Interviewer: The target is sporulation protein YqfC from Anaerofustis, possibly just one domain of it, and the binder is a nanobody of 124 residues.

Target sequence: MKNFINDTKEKLTKSLQLPEEILLEKLNIEIMGNEKMNIINHKGIIFYSPENIRINTSSGLLSINGKDLLLSTLISEELIIEGQITSIEYII

Starting nanobody: QVQLQESGGGLVQAGGSLKLSCTASGLTDNTIILGWFRQIARKKREFVASIDLIGGYTNYLDSVKGRFIISRDDAKNTLYLQMNSLKPEDTAVYYCAATVILNPDDLRDPENYWGQGTQVTVSS

The two are predicted to dock like this:
């Protein structure tokens, strides 16, 4: 009985063809090397410059430092940051 | 070009209130963030409150949450900071800030504009 319920939930999630993070409204941060970040379900941009980007999240204030930073995607649910990332800090 | 002018600072007793204003000229539809920062003597400029115009989020420094309210009047091109229940540790120079994307076809050229600052002094 439990396995049937879990299997059904997985099928519904996949059949909607949406990223699981968007459907579940969870913060997700993906870092690709030191050159790209993708942030899903953030809570707003606080500051944007080529040296520093600050973003509010459910897990705290995120500060990204670097060189030539840019937001290559800027929609309400998804941020993509490109550039040379030198540090990533949560400020609590 | 873009100019930001703060007003409304002054001397107030602890527990009191002040409302800061920031009048903007030259801002365009490419403005993506409006905010308030403050600088306490001999310290780094710190974030206080902001409005993210893309996502519609309003954010606050934890220590001012529930006491400060950021708002704007688009017809007057004015950003406000209502400061209630003021404490001596709120004493600082308060700066209005705007982030503008200079290239409307992409997001490569953020430009940050700052006002000259307004002094807020909270006496015990």
């Amino acid at each position: 009985m439990k396995n049937f319920i879990n299997d059904t939930k997985e099928k519904l999630t996949k059949s909607l063809q949406l990223p699981e993070e968007i459907l579940l409204e969870k913060l997700n941060i993906e870092i690709m090397g030191n050159e790209k970040m993708n942030i899903i379900n953030h809570k707003g941009i606080i500051f944007y410059s080529p040296e520093n980007i600050r973003i509010n999240t459910s897990s705290g204030l995120l500060s990204i430092n670097g060189k030539d930073l840019l937001l290559s995607t800027l929609i309400s649910e998804e941020l993509i940051i490109e550039g040379q990332i030198t540090s990533i800090e949560y400020i609590i | 070009q873009v100019q930001l002018q703060e007003s409304g600072g002054g001397l107030v007793q602890a527990g009191g209130s002040l409302k800061l204003s920031c009048t903007a000229s030259g801002l365009t539809d490419n403005t993506i963030i409006l905010g308030w920062f403050r600088q306490i003597a001999r310290k780094k400029r710190e974030f206080v409150a902001s409005i993210d115009l893309i996502g519609g989020y309003t954010n606050y420094l934890d220590s001012v949450k529930g006491r400060f309210i950021i708002s704007r009047d688009d017809a007057k091109n004015t950003l406000y900071l209502q400061m209630n229940s003021l404490k001596p540790e709120d004493t600082a120079v308060y700066y209005c800030a705007a982030t503008v994307i200079l290239n409307p076809d992409d997001l490569r050229d953020p430009e940050n504009y700052w006002g000259q600052g307004t002094q807020v002094t909270v006496s015990s």

Where do they meet?

Designer: Mainly along target residues H42 to P50, where a loop leads into a strand carrying I46, F47 and Y48, with N56, L70 and L71 nearby. Numbering is sequential along each chain, with no antibody scheme. All structures and binding effects here are computed predictions, not laboratory measurements.

Interviewer: Each mutant is compared with the baseline, the best design so far. Would you expect S50G to destabilise the complex?

Designer: No, the complex is likely stabilised. Binder S50, in CDR2, only grazes target I45 and I46, and glycine makes no lasting contact. Removing the side chain may relieve crowding or avoid burying a hydroxyl, though the contacts don't settle it. S50G joins the baseline.

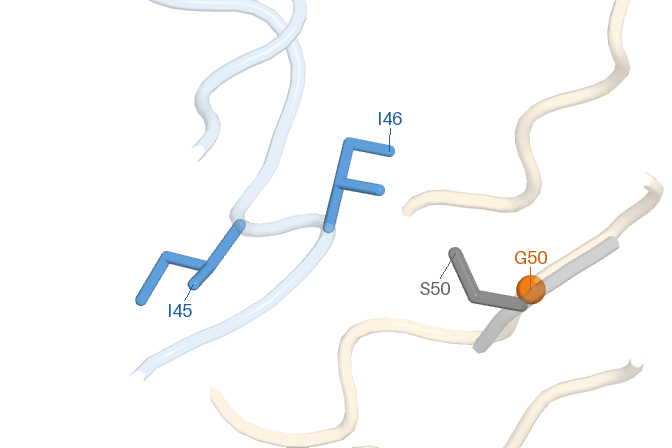
S50G beside target I45 and I46, with the old side chain gray, the new one orange and target residues blue, as in all the close-ups. The close-ups each come from a single predicted structure, whose polar contacts are dashed; the text goes by what most predictions agree on, which may be fewer bonds.

Interviewer: I only have budget for mutants that improve binding. Does L107I qualify?

Designer: It doesn't; predicted binding goes down. Binder L107, in CDR3, hydrogen-bonds through its backbone to target Y48 and now rests against target L71. Isoleucine keeps both and adds target L74, but the pose moves, and binder Y57 loses its hydrogen bond to the target's H42 backbone. Branching next to the backbone may fit poorly here.

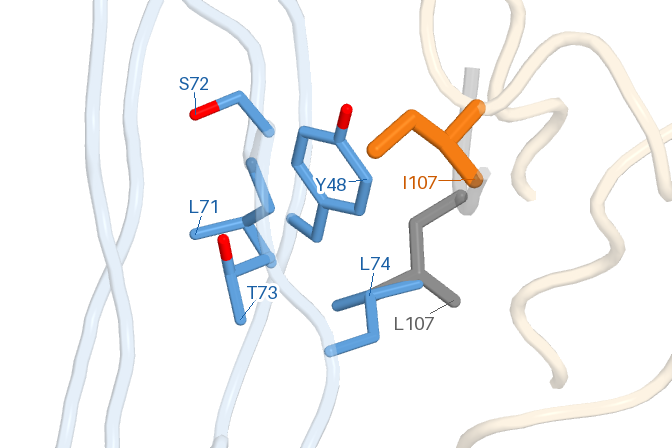
L107I with target Y48, L71 and L74.

Interviewer: Would P110L strengthen the binder's grip?

Designer: No, the predicted grip is much weaker. Binder P110, in CDR3, lies against target Y48, S49 and P50. Leucine keeps Y48 but trades the others for L71, as the binder shifts and its I33 leaves target I46. Proline's compact, rigid ring probably both fits this spot and shapes the loop.

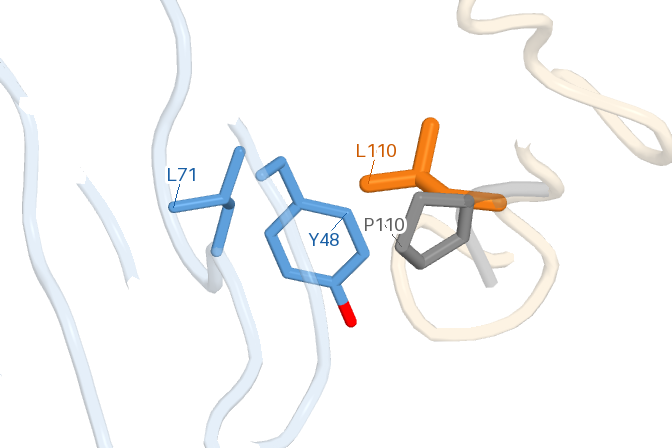
P110L with target Y48 and L71, the old binder overlaid on the new pose.

Interviewer: Is L107M likely to destabilise the complex?

Designer: No, stability likely stays about the same. Methionine preserves the bond to target Y48 and the contact with L71, and also reaches L74. A flexible hydrophobic chain seems able to stand in for leucine, but with no clear gain the baseline keeps L107.

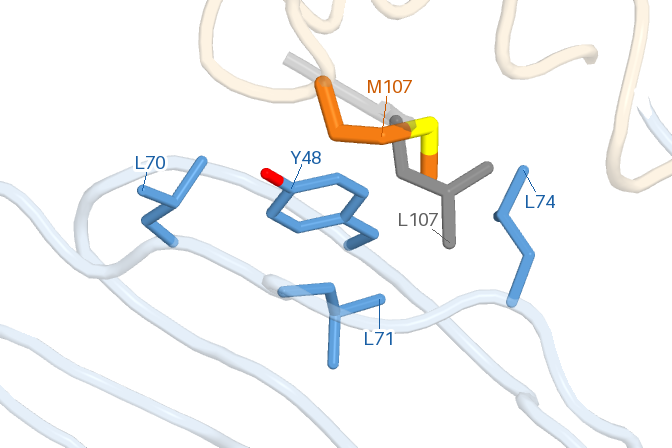
L107M with target Y48, L70, L71 and L74, the old binder overlaid on the new pose.

Interviewer: Does L107W earn a place in my budget?

Designer: It doesn't; predicted binding falls sharply. The backbone bond to target Y48 survives, but tryptophan meets target L74 instead of L71 and the pose changes. Its rigid double ring may be too bulky for leucine's place.

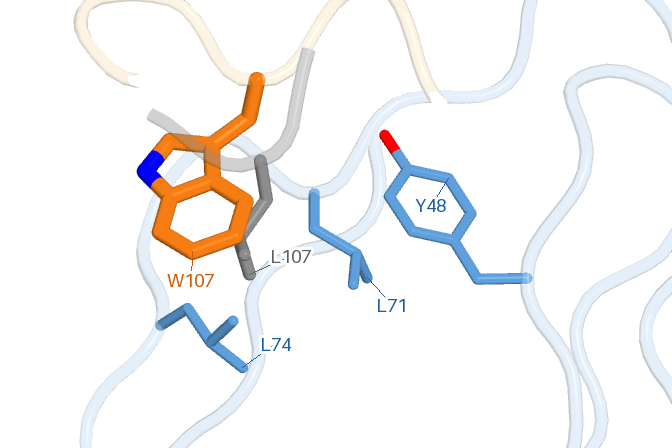
L107W with target Y48, L71 and L74.

Interviewer: Would L107P tighten the grip?

Designer: No, it is predicted to loosen it greatly. Proline retains the bond to target Y48 but loses L71, and new contacts from binder I54 to target L74 and I75 don't compensate. The ring probably lacks leucine's reach, and it also restricts the backbone.

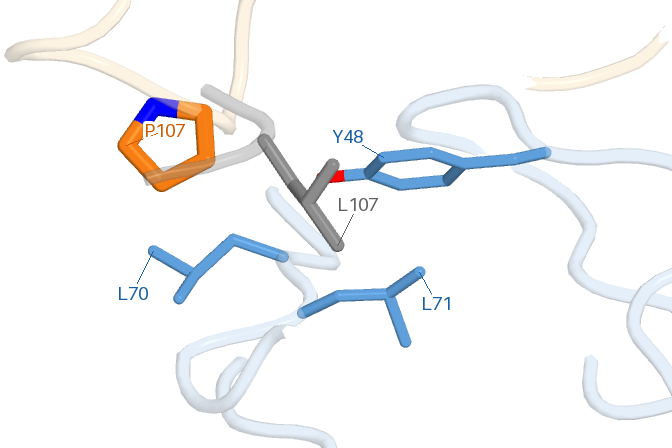
L107P with target Y48, L70 and L71.

Interviewer: Would you expect L107G to destabilise the complex?

Designer: Yes, it is likely to be severely destabilised. No reliable pose emerges, so I can't describe new contacts. Glycine removes the side chain that meets target L71, and may loosen the backbone that bonds to target Y48.

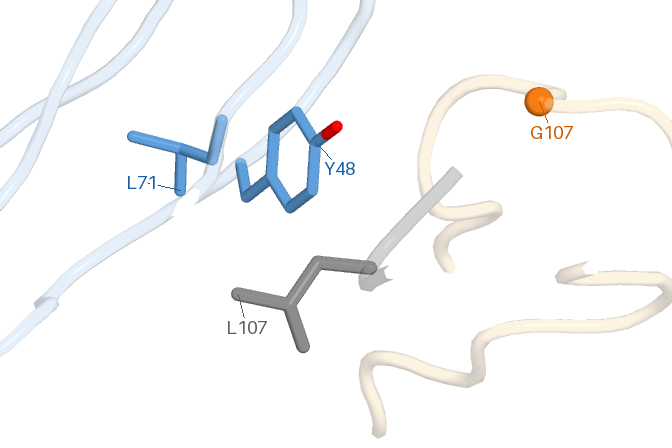
L107G overlaid on the baseline pose, with target Y48 and L71.

Interviewer: Does L107T qualify as an improvement?

Designer: It doesn't; expected binding drops. Threonine keeps the bond to target Y48 and replaces the hydrophobic contact with target L71 by a hydrogen bond to that residue's backbone. It seems a poor exchange, and threonine also shares isoleucine's early branch.

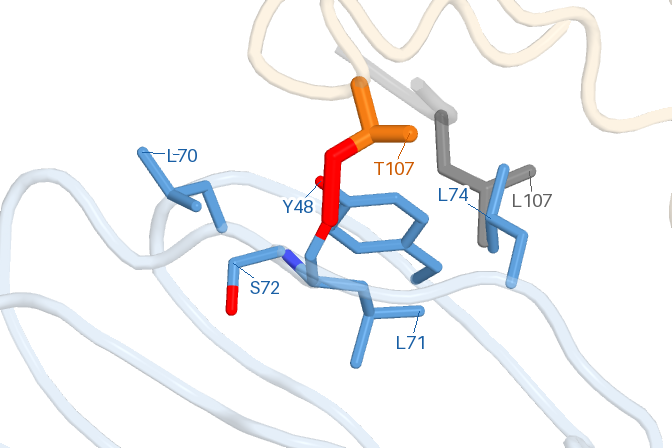
L107T with target Y48, L70, L71 and L74.

Interviewer: Would D52S strengthen the hold on the target?

Designer: No, the predicted hold is far weaker, with no dependable pose. Binder D52, in CDR2, nestles against target G44 and I45 and hydrogen-bonds to the I45 backbone. Serine is shorter and uncharged, so it may be unable to reproduce that bond.

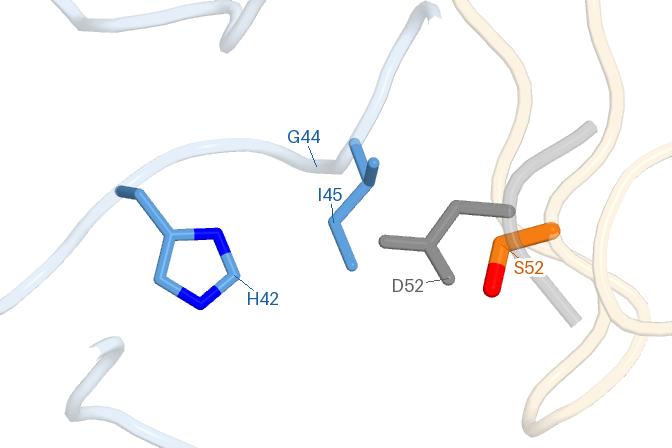
D52S overlaid on the baseline pose, with target H42, G44 and I45.

Interviewer: Should I expect N112R to destabilise the complex?

Designer: Yes, probably by a wide margin. Binder N112, in CDR3, touches target F47 and hydrogen-bonds to the target's Y48 backbone. Arginine keeps the contact but loses the bond. Binder W114 also leaves target F47, and binder Y57 loses its bond to target H42. Arginine looks too long for this spot.

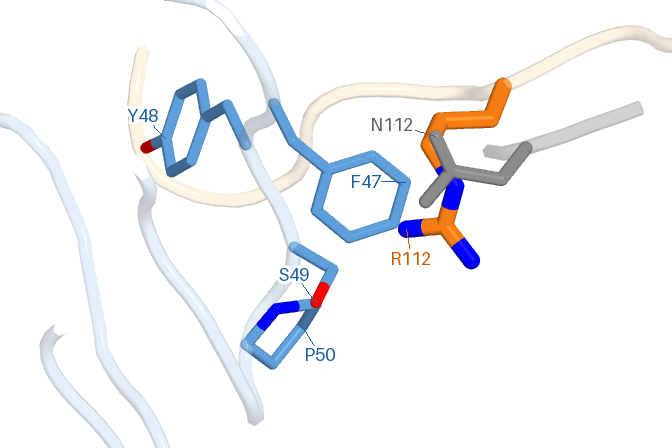
N112R with target F47, Y48, S49 and P50.

Interviewer: Is I54L worth my budget?

Designer: It is; predicted binding goes up. Binder I54, in CDR2, only brushes target I45 in the baseline, and leucine has no persistent target contact, so the contacts don't explain the gain. Moving the branch away from the backbone might suit the loop's shape. The baseline now carries S50G and I54L.

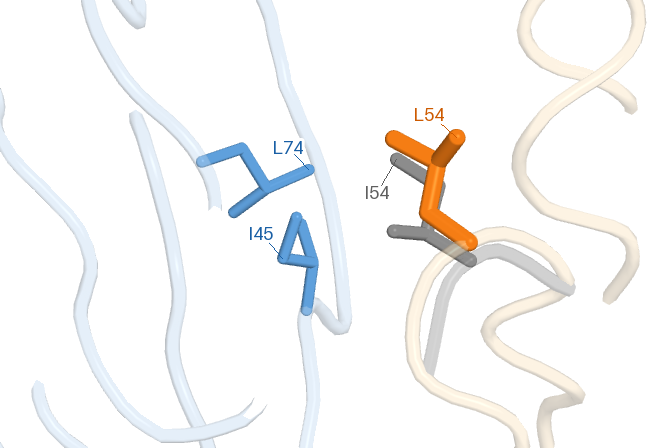
I54L with target I45 and L74.

Interviewer: Would N112H strengthen the grip?

Designer: No, the modelled grip weakens greatly. Histidine keeps asparagine's contact with target F47 and its bond to the Y48 backbone, and even adds S49. However, binder W114 loses target F47 and binder I33 loses target I46. Arginine also costs the W114 contact, suggesting that larger side chains here disturb the surrounding fit.

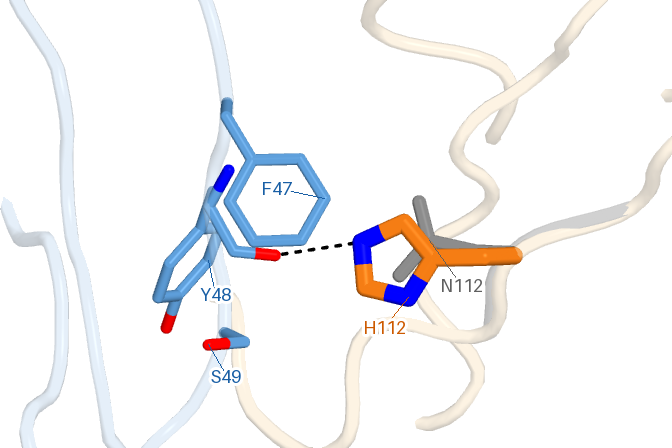
N112H with target F47, Y48 and S49, the old binder overlaid on the new pose.

Interviewer: Would L107N destabilise the complex?

Designer: Yes, a large loss of stability is predicted. Asparagine gives up both target Y48 and L71 and merely skims L70. The binder repositions, and its W114 parts from target F47. Asparagine is close to leucine in size, so its polarity is the likely problem.

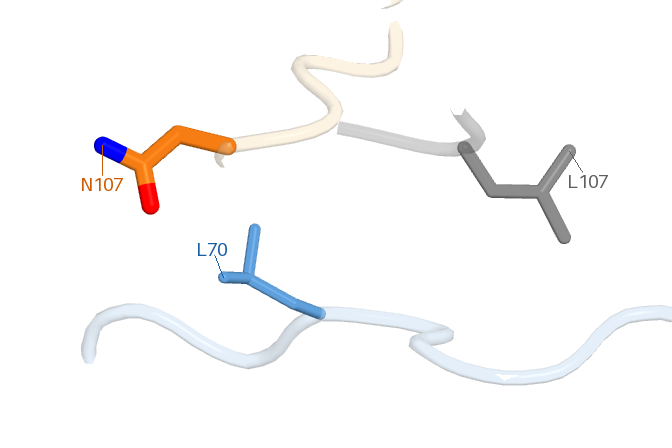
L107N with target L70, the old binder overlaid on the new pose.

Interviewer: Does R108E make the cut for my budget?

Designer: It doesn't; predicted binding plunges, and no pose can be trusted. Binder R108, in CDR3, leans against target L70, plausibly through its long aliphatic stem. Glutamate is shorter and reverses the charge, and this mutant can't separate those effects.

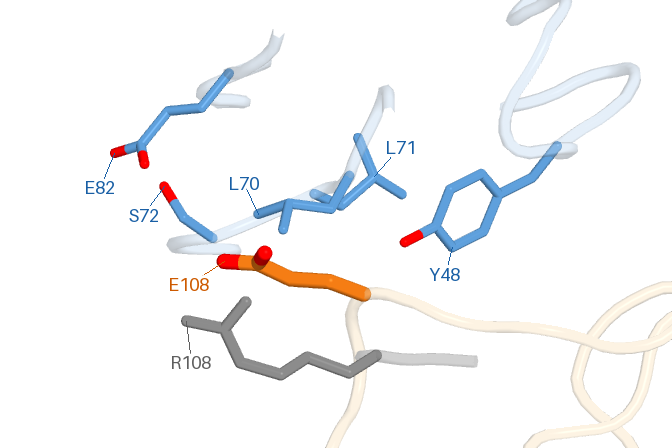
R108E overlaid on the baseline pose, with target Y48, L70, L71 and E82.

Interviewer: With I54L in the baseline, would L107W strengthen the grip?

Designer: No, the predicted grip is weaker, though the loss is less drastic than before. This time tryptophan keeps target L71 along with the bond to Y48, and adds target F4. Retaining L71 may soften the penalty, but the extra bulk still brings no advantage over leucine.

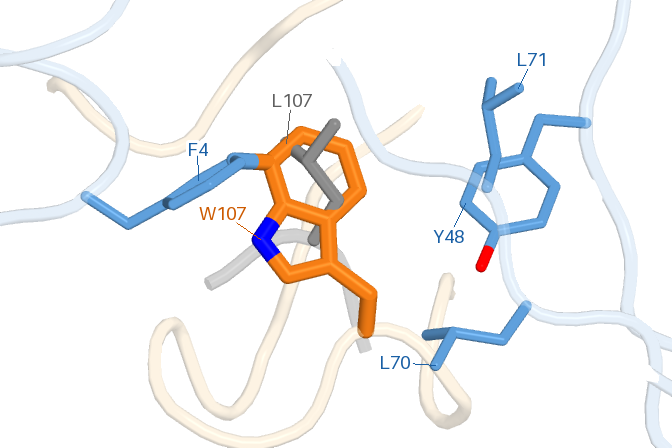
L107W with target F4, Y48, L70 and L71, the old binder overlaid on the new pose.

Interviewer: And would you expect L107I to destabilise this baseline's complex?

Designer: Yes, it is likely destabilised. The bond to target Y48 remains, but the side chain touches target L74 in place of L71. Isoleucine falls short on both baselines, with or without the L71 contact, which suggests that shape matters as well as hydrophobicity.

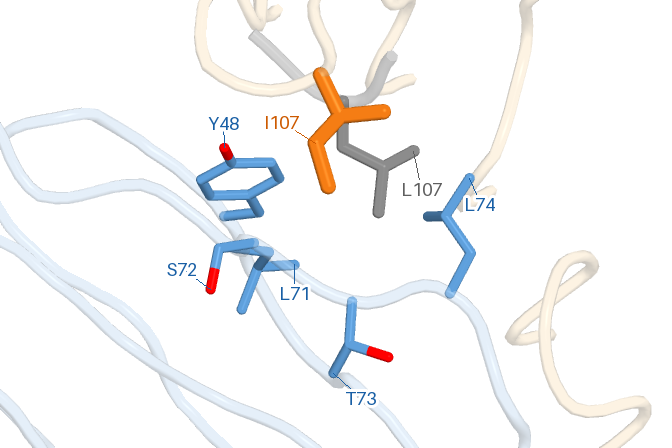
L107I with target Y48, L71 and L74.

Interviewer: Would N59K qualify for my budget?

Designer: It wouldn't; predicted binding drops steeply, leaving no credible pose. Binder N59, in CDR2, hydrogen-bonds to the target's K43 backbone and to N56, while fitting against target I46 and N56. Its amide can both donate and accept hydrogen bonds. Lysine only donates, is longer, and may bring positive charge too near target K43.

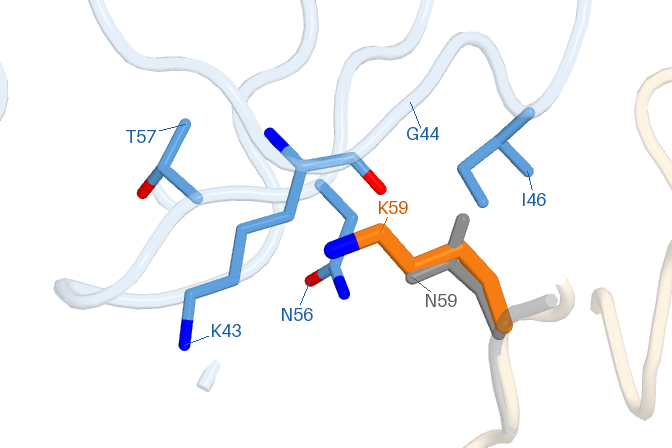
N59K overlaid on the baseline pose, with target K43, I46 and N56.

Interviewer: Would P110V give a firmer grip?

Designer: No, the predicted grip weakens. Valine keeps proline's contacts with target Y48 and P50 but loses S49, and binder L107 comes away from target L71. Valine is nearer to proline in size than leucine is, which may explain its milder penalty, but neither constrains the backbone as the ring does.

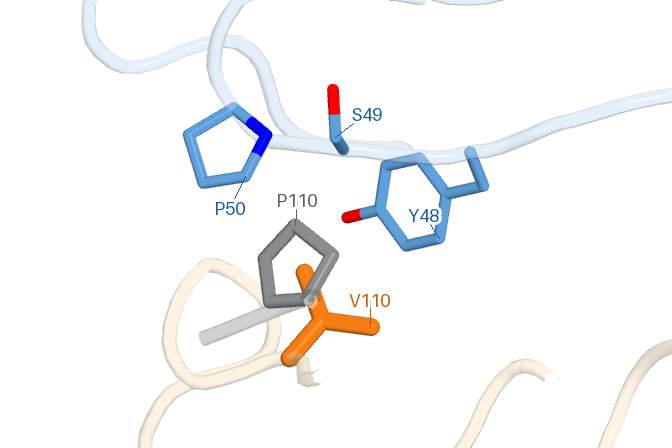
P110V with target Y48, S49 and P50.

Interviewer: Which design comes out best overall?

Designer: The one carrying S50G and I54L. It is predicted to bind far better than the starting nanobody, although its modelled interface is only moderately confident.

Final sequence: QVQLQESGGGLVQAGGSLKLSCTASGLTDNTIILGWFRQIARKKREFVAGIDLLGGYTNYLDSVKGRFIISRDDAKNTLYLQMNSLKPEDTAVYYCAATVILNPDDLRDPENYWGQGTQVTVSS

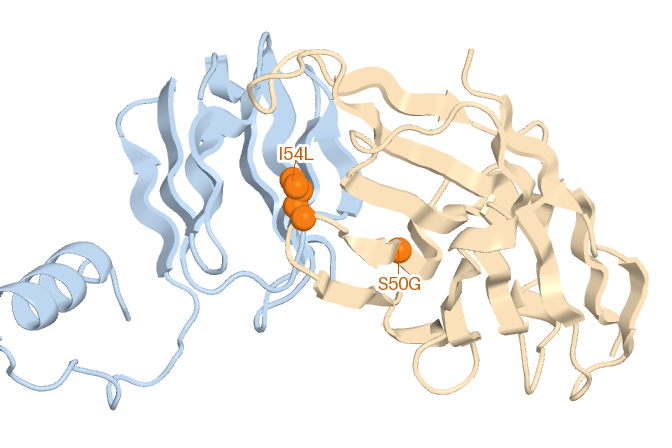
The whole final complex, with the target pale blue, the binder pale orange and side chains that differ from the start as orange spheres.

Interviewer: So what does this target want from a binder?

Designer: The predictions favor hydrogen bonds to its exposed backbone, surrounded by well-fitted hydrophobic contacts. In CDR2, that means aspartate at 52 bonding to target I45, and asparagine at 59 bonding to target K43 and N56. In CDR3, it means a small amide at 112 for the target's Y48 backbone, proline at 110 against target Y48 to P50, and arginine at 108 beside target L70. Binder position 107 does best with leucine or methionine, meeting target L71 while its backbone bonds to Y48.

Binder I33, Y57, I101 and the framework's F47 and W114 complete the interface, though no mutant tests them. The predicted gains come from its margins, with glycine at 50 and leucine at 54, neither of which steadily touches the target.

The predictions argue against polar, very small, bulky or early-branching residues at 107, larger ones at 112, and giving up proline at 110. They also disfavor serine at 52, lysine at 59 and glutamate at 108. An added contact is no guarantee of better predicted binding, especially when it comes at the expense of the fit around it.